A methionine carried on a surface loop lies among the aromatic and aliphatic side chains that make up the binding site on this target, a parvulin-like peptidyl-prolyl isomerase (PPIase). The binder is a nanobody, whose three variable loops are called CDR1, CDR2 and CDR3. Every structure and binding outcome described here is computed, and none has been measured.

The target sequence is MTKQISASHILISTENLPPDEAQRKIKKLKQRISQGETFAQVAREASSCPSSARGGSLGTFAKGQMVPEFEEVAFALEPGEISEPVKTEFGYHLILRQT

The starting nanobody is EVQLVESGGGLVQAGDSLRLSCTASGRTLFPYSVAWFRQAPGKEREFVSVIELIDGTTDYADSVRGRFSISADSAKNTVYLQMNSLKPEDTAVYYCAVRHSFGTDTSLRPSNFDHWGQGTQVTVSS

This is the structural model for those sequences.
């Protein structure tokens, strides 16, 4: 039986932004969440990914579907846990595991 | 790496229907954006339809809206294009193409799609 999880993410893209600046931005977004803003609200306002329209929701997925760096962190999270910033070829992510 | 194979093309008469399939191997289609493009002789490739596999949202070129329908079957790792009320101007090679949903450029230009199938011919006679 293939393990599946449900997760959301926030992406600050490095397509048009230097990596250092993207990293600073994603860290500030984590601070906003730790101070009381919901993950979904911050995702809608700041995420570069089209999933921002759904509060960052990626739905349910299995191993093998996401890029390796993202997957490694997402499957290691506990439900409800938000990751440290994660670097992928797309930029910096925060990942929230939901289930 | 994902590989795409289109099927379902053929010769039909105006008013007929066809269903094209785009089946992926190597990786699942989730979480890609999967689009159909077409290229008529002497013309550039043009956008036909797209489905975002993360949330199921779809979009269509104005020339096919209301006649074509895009859908996905995750269990078969396949995206379909149902083409109803076909017209001679729909004659083209139809290609499926994918881009990763984490990319920020949402434009429907062919250059934004990373992997392409080899195409399937659709010919609509009057």
């Amino acid at each position: 039986m293939t393990k599946q999880i449900s997760a959301s993410h926030i992406l600050i893209s490095t397509e048009n932004l230097p990596p250092d600046e993207a990293q600073r931005k994603i860290k500030k977004l984590k601070q906003r969440i730790s101070q009381g803003e919901t993950f979904a609200q911050v995702a809608r306002e700041a995420s570069s990914c089209p999933s921002s329209a759904r509060g960052g929701s990626l739905g349910t997925f299995a191993k093998g579907q996401m890029v390796p760096e993202f997957e490694e962190v997402a499957f290691a999270l506990e439900p409800g846990e938000i990751s440290e910033p994660v670097k992928t070829e797309f930029g910096y992510h925060l990942i929230l595991r939901q289930t | 790496e994902v590989q795409l194979v289109e099927s379902g093309g053929g010769l039909v008469q105006a008013g007929d229907s066809l269903r094209l399939s785009c089946t992926a191997s190597g990786r699942t289609l989730f979480p890609y954006s999967v689009a159909w493009f077409r290229q008529a002789p002497g013309k550039e490739r043009e956008f036909v339809s797209v489905i975002e596999l993360i949330d199921g949202t779809t979009d269509y070129a104005d020339s096919v809206r209301g006649r074509f329908s895009i859908s996905a079957d995750s269990a078969k790792n396949t995206v379909y294009l149902q083409m109803n009320s076909l017209k001679p101007e729909d004659t083209a090679v139809y290609y499926c193409a994918v881009r990763h949903s984490f990319g920020t450029d949402t434009s429907l230009r062919p250059s934004n799609f990373d992997h392409w199938g080899q195409g399937t011919q659709v010919t609509v006679s009057s």

Residues are numbered sequentially along each chain, not by an antibody scheme. In the starting model, binder Phe102 in CDR3 sits among target His9, Leu58, Met66, Phe70, Phe90 and His93. Nearby, binder His100 rests on target Phe90, and binder Thr104 hydrogen bonds to target Glu15 and lies against Ser48. CDR1 covers the methionine's loop: binder Arg27 and Thr28 engage target Gln65, while binder Phe30 and Pro31 meet target Met66. From CDR2, binder Ile54 touches target Leu58, and binder Asp55 forms a salt bridge with target Arg54.

Each design carries one or more binder mutations and is compared with the working design, the best obtained up to that point. Initially this is the starting nanobody.

For p.Pro31Phe, the predicted call is worse binding. Binder Pro31 in CDR1 lies against target Met66, but the phenylalanine variant yields no reliable model of the complex. A large aromatic ring plausibly needs more room than the compact proline occupies.

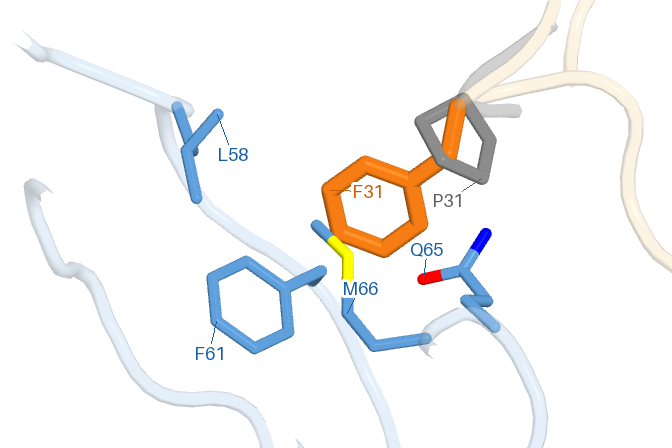
The p.Pro31Phe variant overlaid on the earlier pose near target Phe61, Gln65 and Met66, with the old side chain gray, the new one orange and target residues blue. Each close-up shows one of several predicted models, with close polar atoms joined by dashes; the description keeps to bonds found in a majority of the models.

If p.Ile54Phe were made, the models suggest that binding would be compromised. Binder Ile54 makes an aliphatic contact with Leu58 on a target strand, and with phenylalanine the nanobody has no well-defined placement. Both side chains are hydrophobic, so shape is the likelier difficulty.

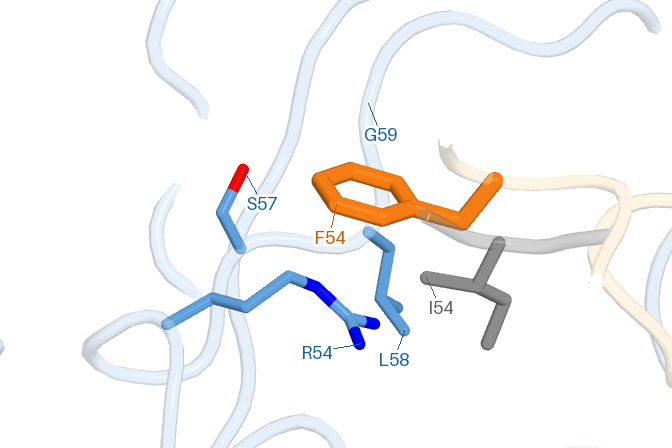
The p.Ile54Phe mutation beside target Arg54, Ser57 and Leu58.

Consider p.Gly103Trp. Relative to the working design, predicted affinity is lowered. Binder Gly103 in CDR3 only grazes target Pro50 and Phe90. Tryptophan might seem a natural partner for those rings, yet no dependable complex emerges, perhaps because its broad, rigid indole cannot adapt to the space.

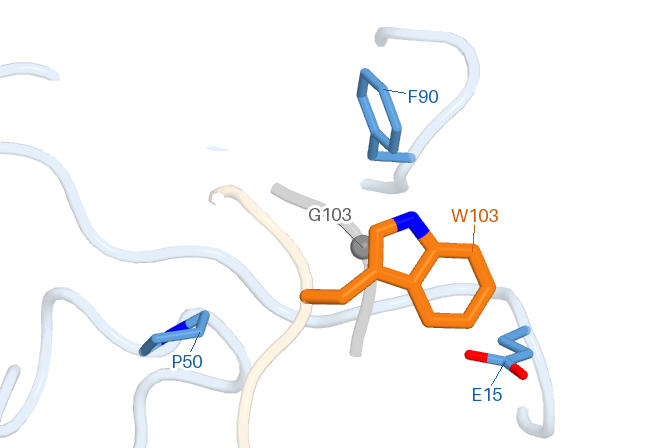
The p.Gly103Trp variant overlaid on the earlier pose, with target Glu15, Pro50 and Phe90.

The p.Asp55Gln/p.Phe102Tyr variant is expected to be less able to bind the target. Glutamine removes the charge that pairs with target Arg54, while tyrosine brings a hydroxyl into the largely hydrophobic pocket around binder Phe102. Either could be costly, and with no trustworthy pose their effects cannot be separated.

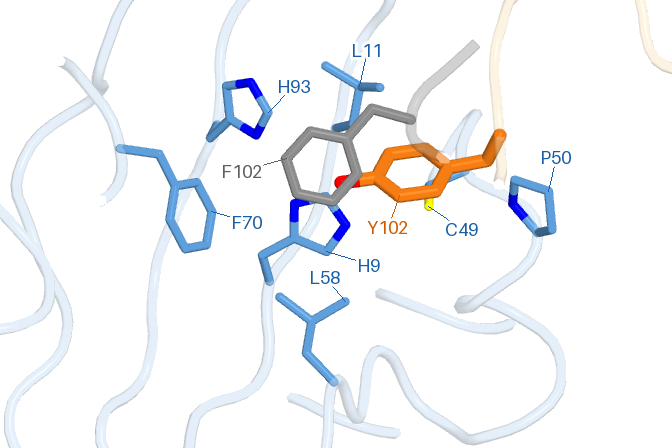
The p.Phe102Tyr mutation overlaid on the earlier pose, among target His9, Leu11, Leu58, Phe70 and His93.

The computed result for p.Ile54Tyr is weaker binding. The isoleucine's contact with target Leu58 again gives way to an uncertain placement. Since tyrosine and phenylalanine both lose ground, this position appears to prefer a branched aliphatic group to a ring.

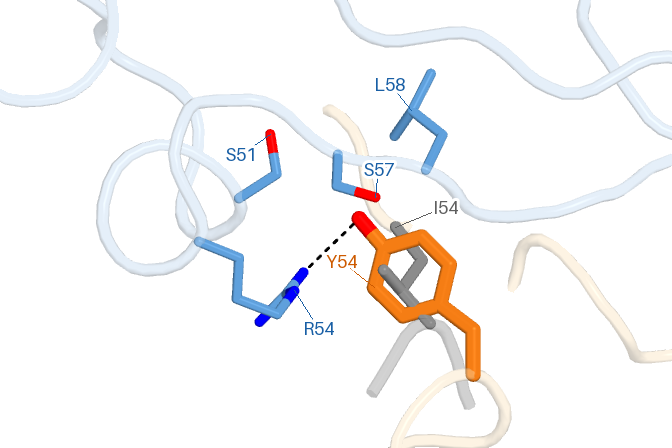
The p.Ile54Tyr mutation near target Ser51, Arg54, Ser57 and Leu58.

With p.Ser101Arg, the prediction is for poorer binding. Binder Ser101, just before the pocket-filling phenylalanine, lightly brushes target Cys49 and Pro50. Arginine is much longer and positively charged, but the variant gives no firm pose from which to tell which property matters. The starting nanobody remains the working design.

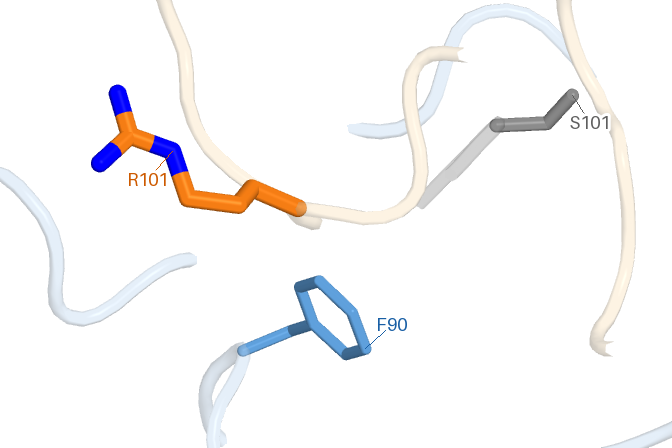
The p.Ser101Arg variant overlaid on the earlier pose, with target Phe90.

If p.Gly103Arg were made, predicted binding would be greatly improved. Where glycine scarcely reaches the target, arginine lies against target Phe90, and neighboring binder Thr104 gains a backbone hydrogen bond to target Glu15. Arginine is flexible, and both its methylene chain and its flat cationic tip suit an aromatic face. That may be why it is accommodated where tryptophan is not. This variant becomes the working design.

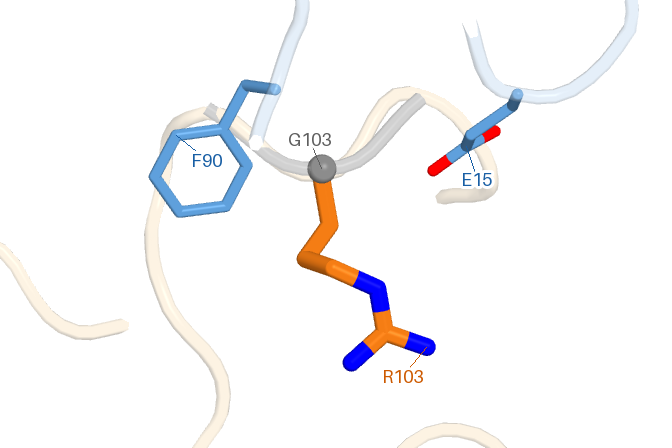
The p.Gly103Arg mutation with target Glu15 and Phe90.

Now take p.Ser33Tyr, which raises the modelled affinity. Binder Ser33 in CDR1 has no consistent target contact, and tyrosine only just reaches target Pro50. The larger changes lie elsewhere: binder Glu52 forms a salt bridge with target Arg54, binder Thr104 settles against target Glu15, and binder Thr106 meets target Pro50. The ring may therefore act indirectly, by positioning the neighboring loops. It joins Arg103 in the working design.

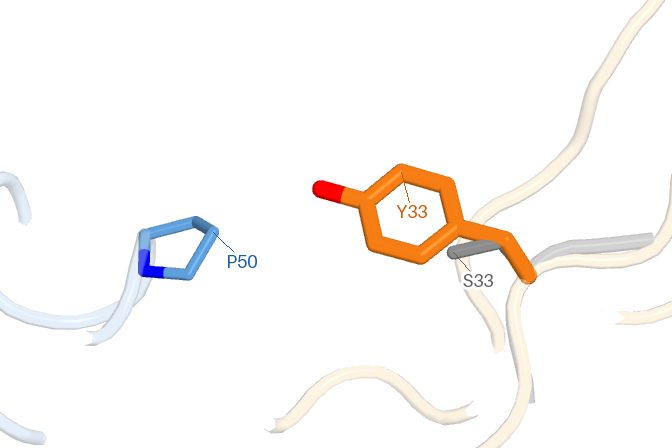
The p.Ser33Tyr mutation beside target Pro50.

The p.Ile54Phe/p.Thr104Ser variant is predicted to be much less able to bind. Binder Phe54 keeps the contact with target Leu58 and extends to Met66, but binder Pro31 and Phe102 both lose that methionine. Binder Ser104 preserves the hydrogen bonds to target Glu15 but no longer packs against it, and binder Thr106 leaves target Pro50. The earlier result for p.Ile54Phe makes the ring a suspect, although the missing threonine methyl may also contribute.

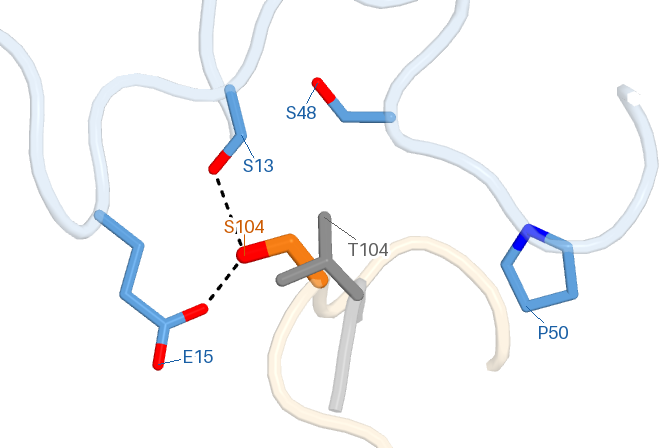
The p.Thr104Ser mutation among target Ser13, Glu15, Ser48 and Pro50.

Computed for p.Ser101Arg, this time in the presence of binder Tyr33 and Arg103, is far weaker binding. In place of serine's light touch on target Cys49 and Pro50, the arginine brings its positive charge close to target Arg54. Binder His100 picks up target Val67, but binder Asp55 stops packing against Arg54, and binder Pro31 and Phe102 lose target Met66. Charge repulsion and added bulk probably both disturb the fit.

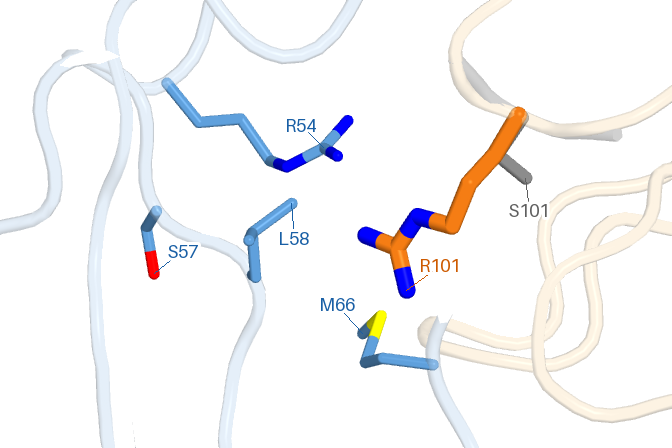
The p.Ser101Arg mutation near target Arg54, Ser57, Leu58 and Met66.

For p.Phe30Tyr, the modelled call is worse binding. Binder Phe30 lies against target Phe61, Gln65 and Met66. Tyrosine keeps Phe61 and Gln65 and adds a hydrogen bond to the backbone of target Leu58, but gives up Met66. The new polar bond apparently does not repay the lost hydrophobic contact.

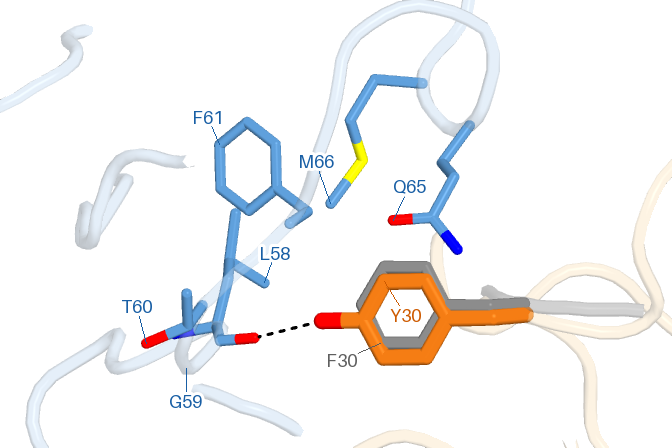
The p.Phe30Tyr mutation with target Leu58, Phe61, Gln65 and Met66.

If p.Pro31Ala were made, binding would be expected to stay about the same. Proline presses on target Met66, whereas alanine only skims Gln65 and Met66. Taken with the phenylalanine result, this suggests that a compact side chain matters more here than the proline ring itself. The working design keeps Pro31.

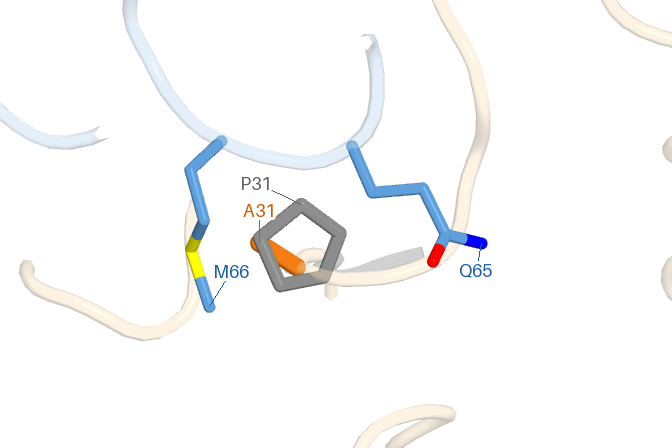
The p.Pro31Ala mutation beside target Gln65 and Met66.

Consider p.Glu52Phe, for which predicted affinity falls sharply. Binder Glu52 in CDR2 forms a salt bridge with Arg54 on a target helix, and phenylalanine makes only glancing contact with that arginine. Binder Pro31 and Phe102 also lose target Met66. The charge pair may help to seat the whole nanobody, a role the ring does not take over.

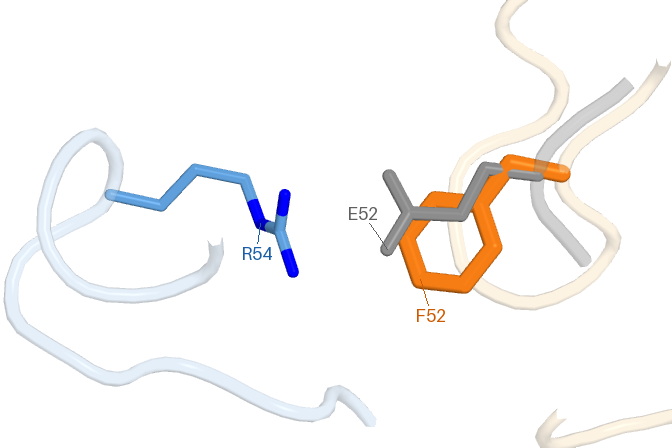
The p.Glu52Phe mutation beside target Arg54.

The p.Asp105Ser/p.Asn112Thr variant is predicted to be better able to bind the target. Both mutations are in CDR3. Binder Asp105 lies at the fringe of target Glu15, while its serine replacement brushes target Pro50; position 112 makes no lasting target contact with either side chain. Binder Asp55 stops packing against target Arg54 but keeps its salt bridge. Removing a negative charge near Glu15 could help, but the contacts offer no clear explanation, and neither mutation is tested alone. Both enter the working design.

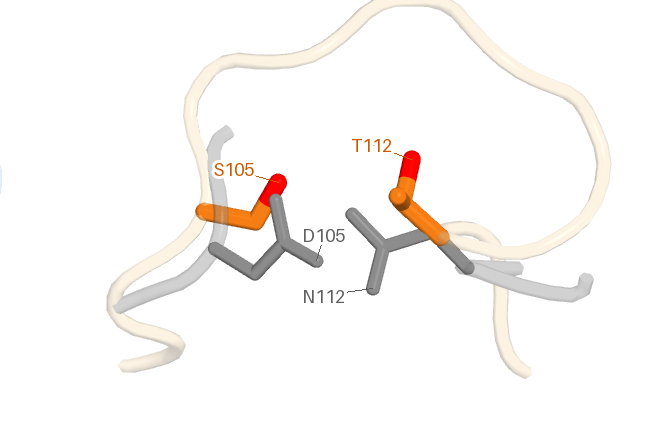
The p.Asp105Ser/p.Asn112Thr mutations, with no target residue close enough to be drawn.

The computation for p.Arg27Thr/p.Glu52Lys gives much weaker binding, with no credible placement on the target. In the working design, binder Arg27 hydrogen bonds to the backbone of target Gln65 and Met66, which the short threonine is unlikely to reach. Lysine at binder position 52 meanwhile sets a positive charge opposite target Arg54. The charge reversal agrees with the cost of replacing Glu52 by phenylalanine, but the loss cannot be assigned to one mutation.

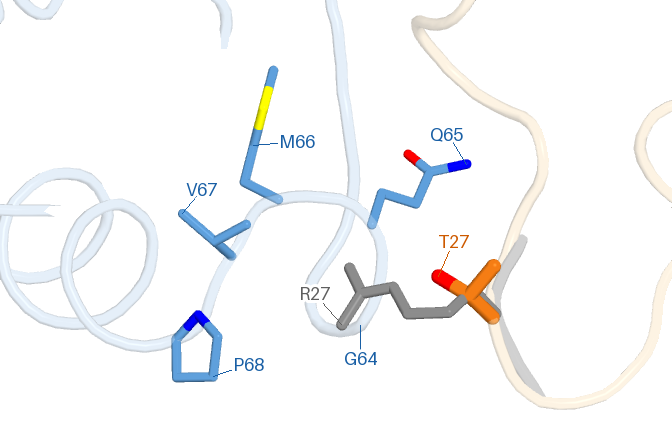
The p.Arg27Thr mutation overlaid on the earlier pose, along target Gly64, Gln65, Met66, Val67 and Pro68.

For p.His100Val, the predicted call is far worse binding. Binder His100 rests its ring on target Phe90, and the valine variant has no reliable bound arrangement. A short, branched side chain presumably cannot reproduce that contact, and may also alter the conformation of CDR3.

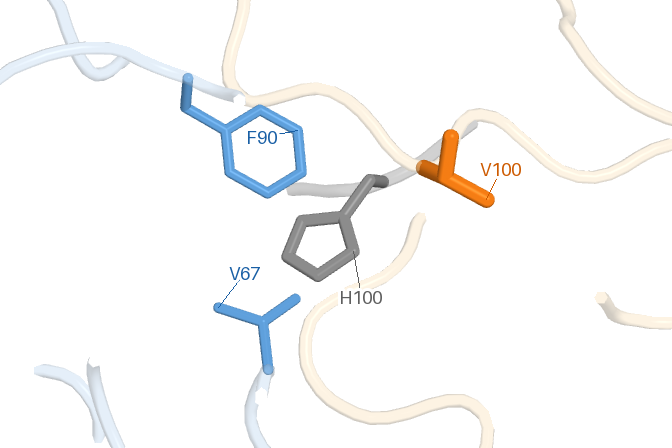
The p.His100Val variant overlaid on the earlier pose, with target Val67 and Phe90.

If p.Phe102Val were made, modelled binding would be severely compromised. Binder Phe102 spans the pocket from target His9 and His93 to Leu58, Met66, Phe70 and Phe90. With valine, the complex can no longer be modelled with confidence. Although still hydrophobic, valine would probably leave much of this pocket empty.

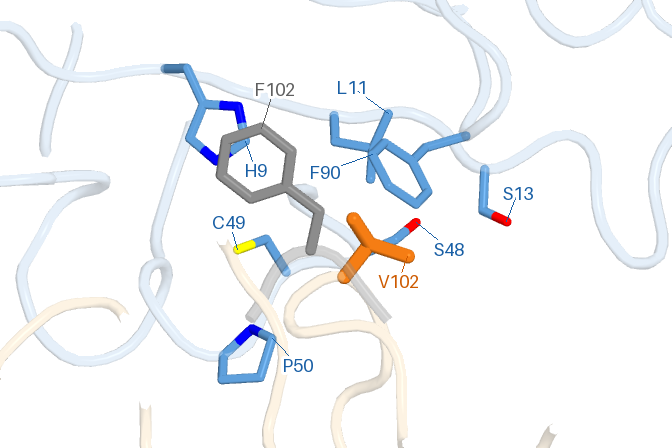
The p.Phe102Val mutation near target His9, Leu11, Ser48, Cys49 and Phe90.

Take p.Ser101Phe. Against the working design, predicted affinity is greatly lowered. Serine hardly touches target Cys49 and Pro50, whereas phenylalanine lies against both and also reaches Ser51 and Leu58. Binder Thr106, however, loses target Pro50. More contact at one position evidently need not mean a better interface. Because arginine also fares poorly here, the simplest inference is that CDR3 needs a small residue at position 101 to sit properly.

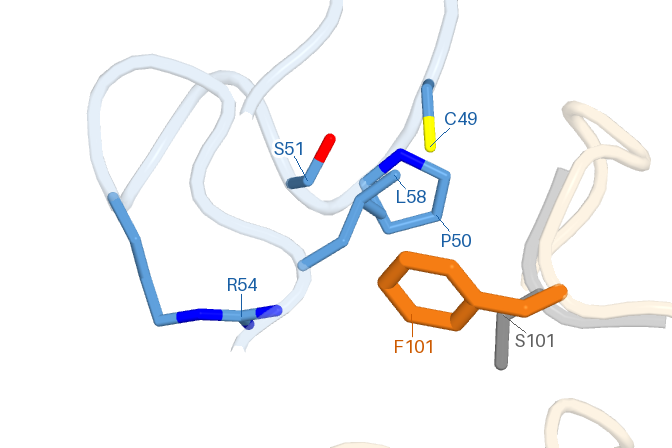
The p.Ser101Phe mutation among target Cys49, Pro50, Ser51, Arg54 and Leu58.

The best design overall is therefore p.Ser33Tyr/p.Gly103Arg/p.Asp105Ser/p.Asn112Thr. It has a confidently modelled interface and is predicted to bind far better than the starting nanobody.

Its sequence is EVQLVESGGGLVQAGDSLRLSCTASGRTLFPYYVAWFRQAPGKEREFVSVIELIDGTTDYADSVRGRFSISADSAKNTVYLQMNSLKPEDTAVYYCAVRHSFRTSTSLRPSTFDHWGQGTQVTVSS

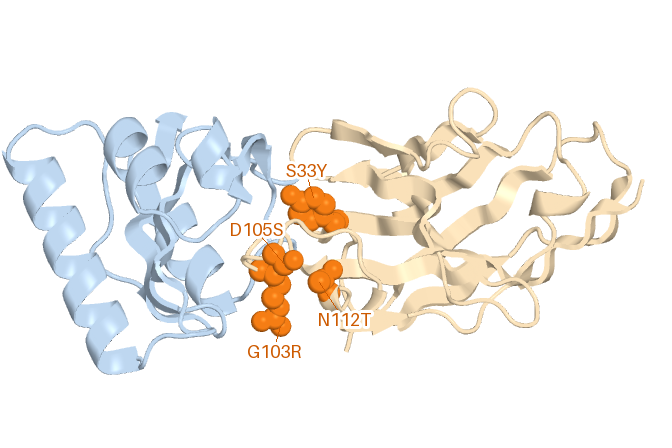
The whole final complex, with the target pale blue, the binder pale orange and the side chains that differ from the start shown as orange spheres.

For this target, the predictions favor a binder that fills the central pocket with phenylalanine at position 102 and flanks target Phe90 with histidine at 100 and a flexible arginine at 103. They favor keeping target Met66 covered by binder Phe30 and Phe102, with a compact residue such as proline or alanine at 31. Target Leu58 is best met by isoleucine at binder position 54.

Around this core, the preferred designs offer target Arg54 the acidic side chains of binder Glu52 and Asp55. They retain binder Thr104 against target Glu15, binder Thr106 on target Pro50 and binder Arg27 along the backbone of target Gln65 and Met66. Tyrosine at 33 seems to support several of these contacts indirectly, while Ser105 and Thr112 are supported only as a pair.

The predictions argue against aromatic rings at binder positions 31, 52 and 54, tryptophan at 103, bulk at 101, valine at 100 or 102, and positive charge near target Arg54. They also argue against trading away existing packing, particularly on target Met66, for a new contact elsewhere.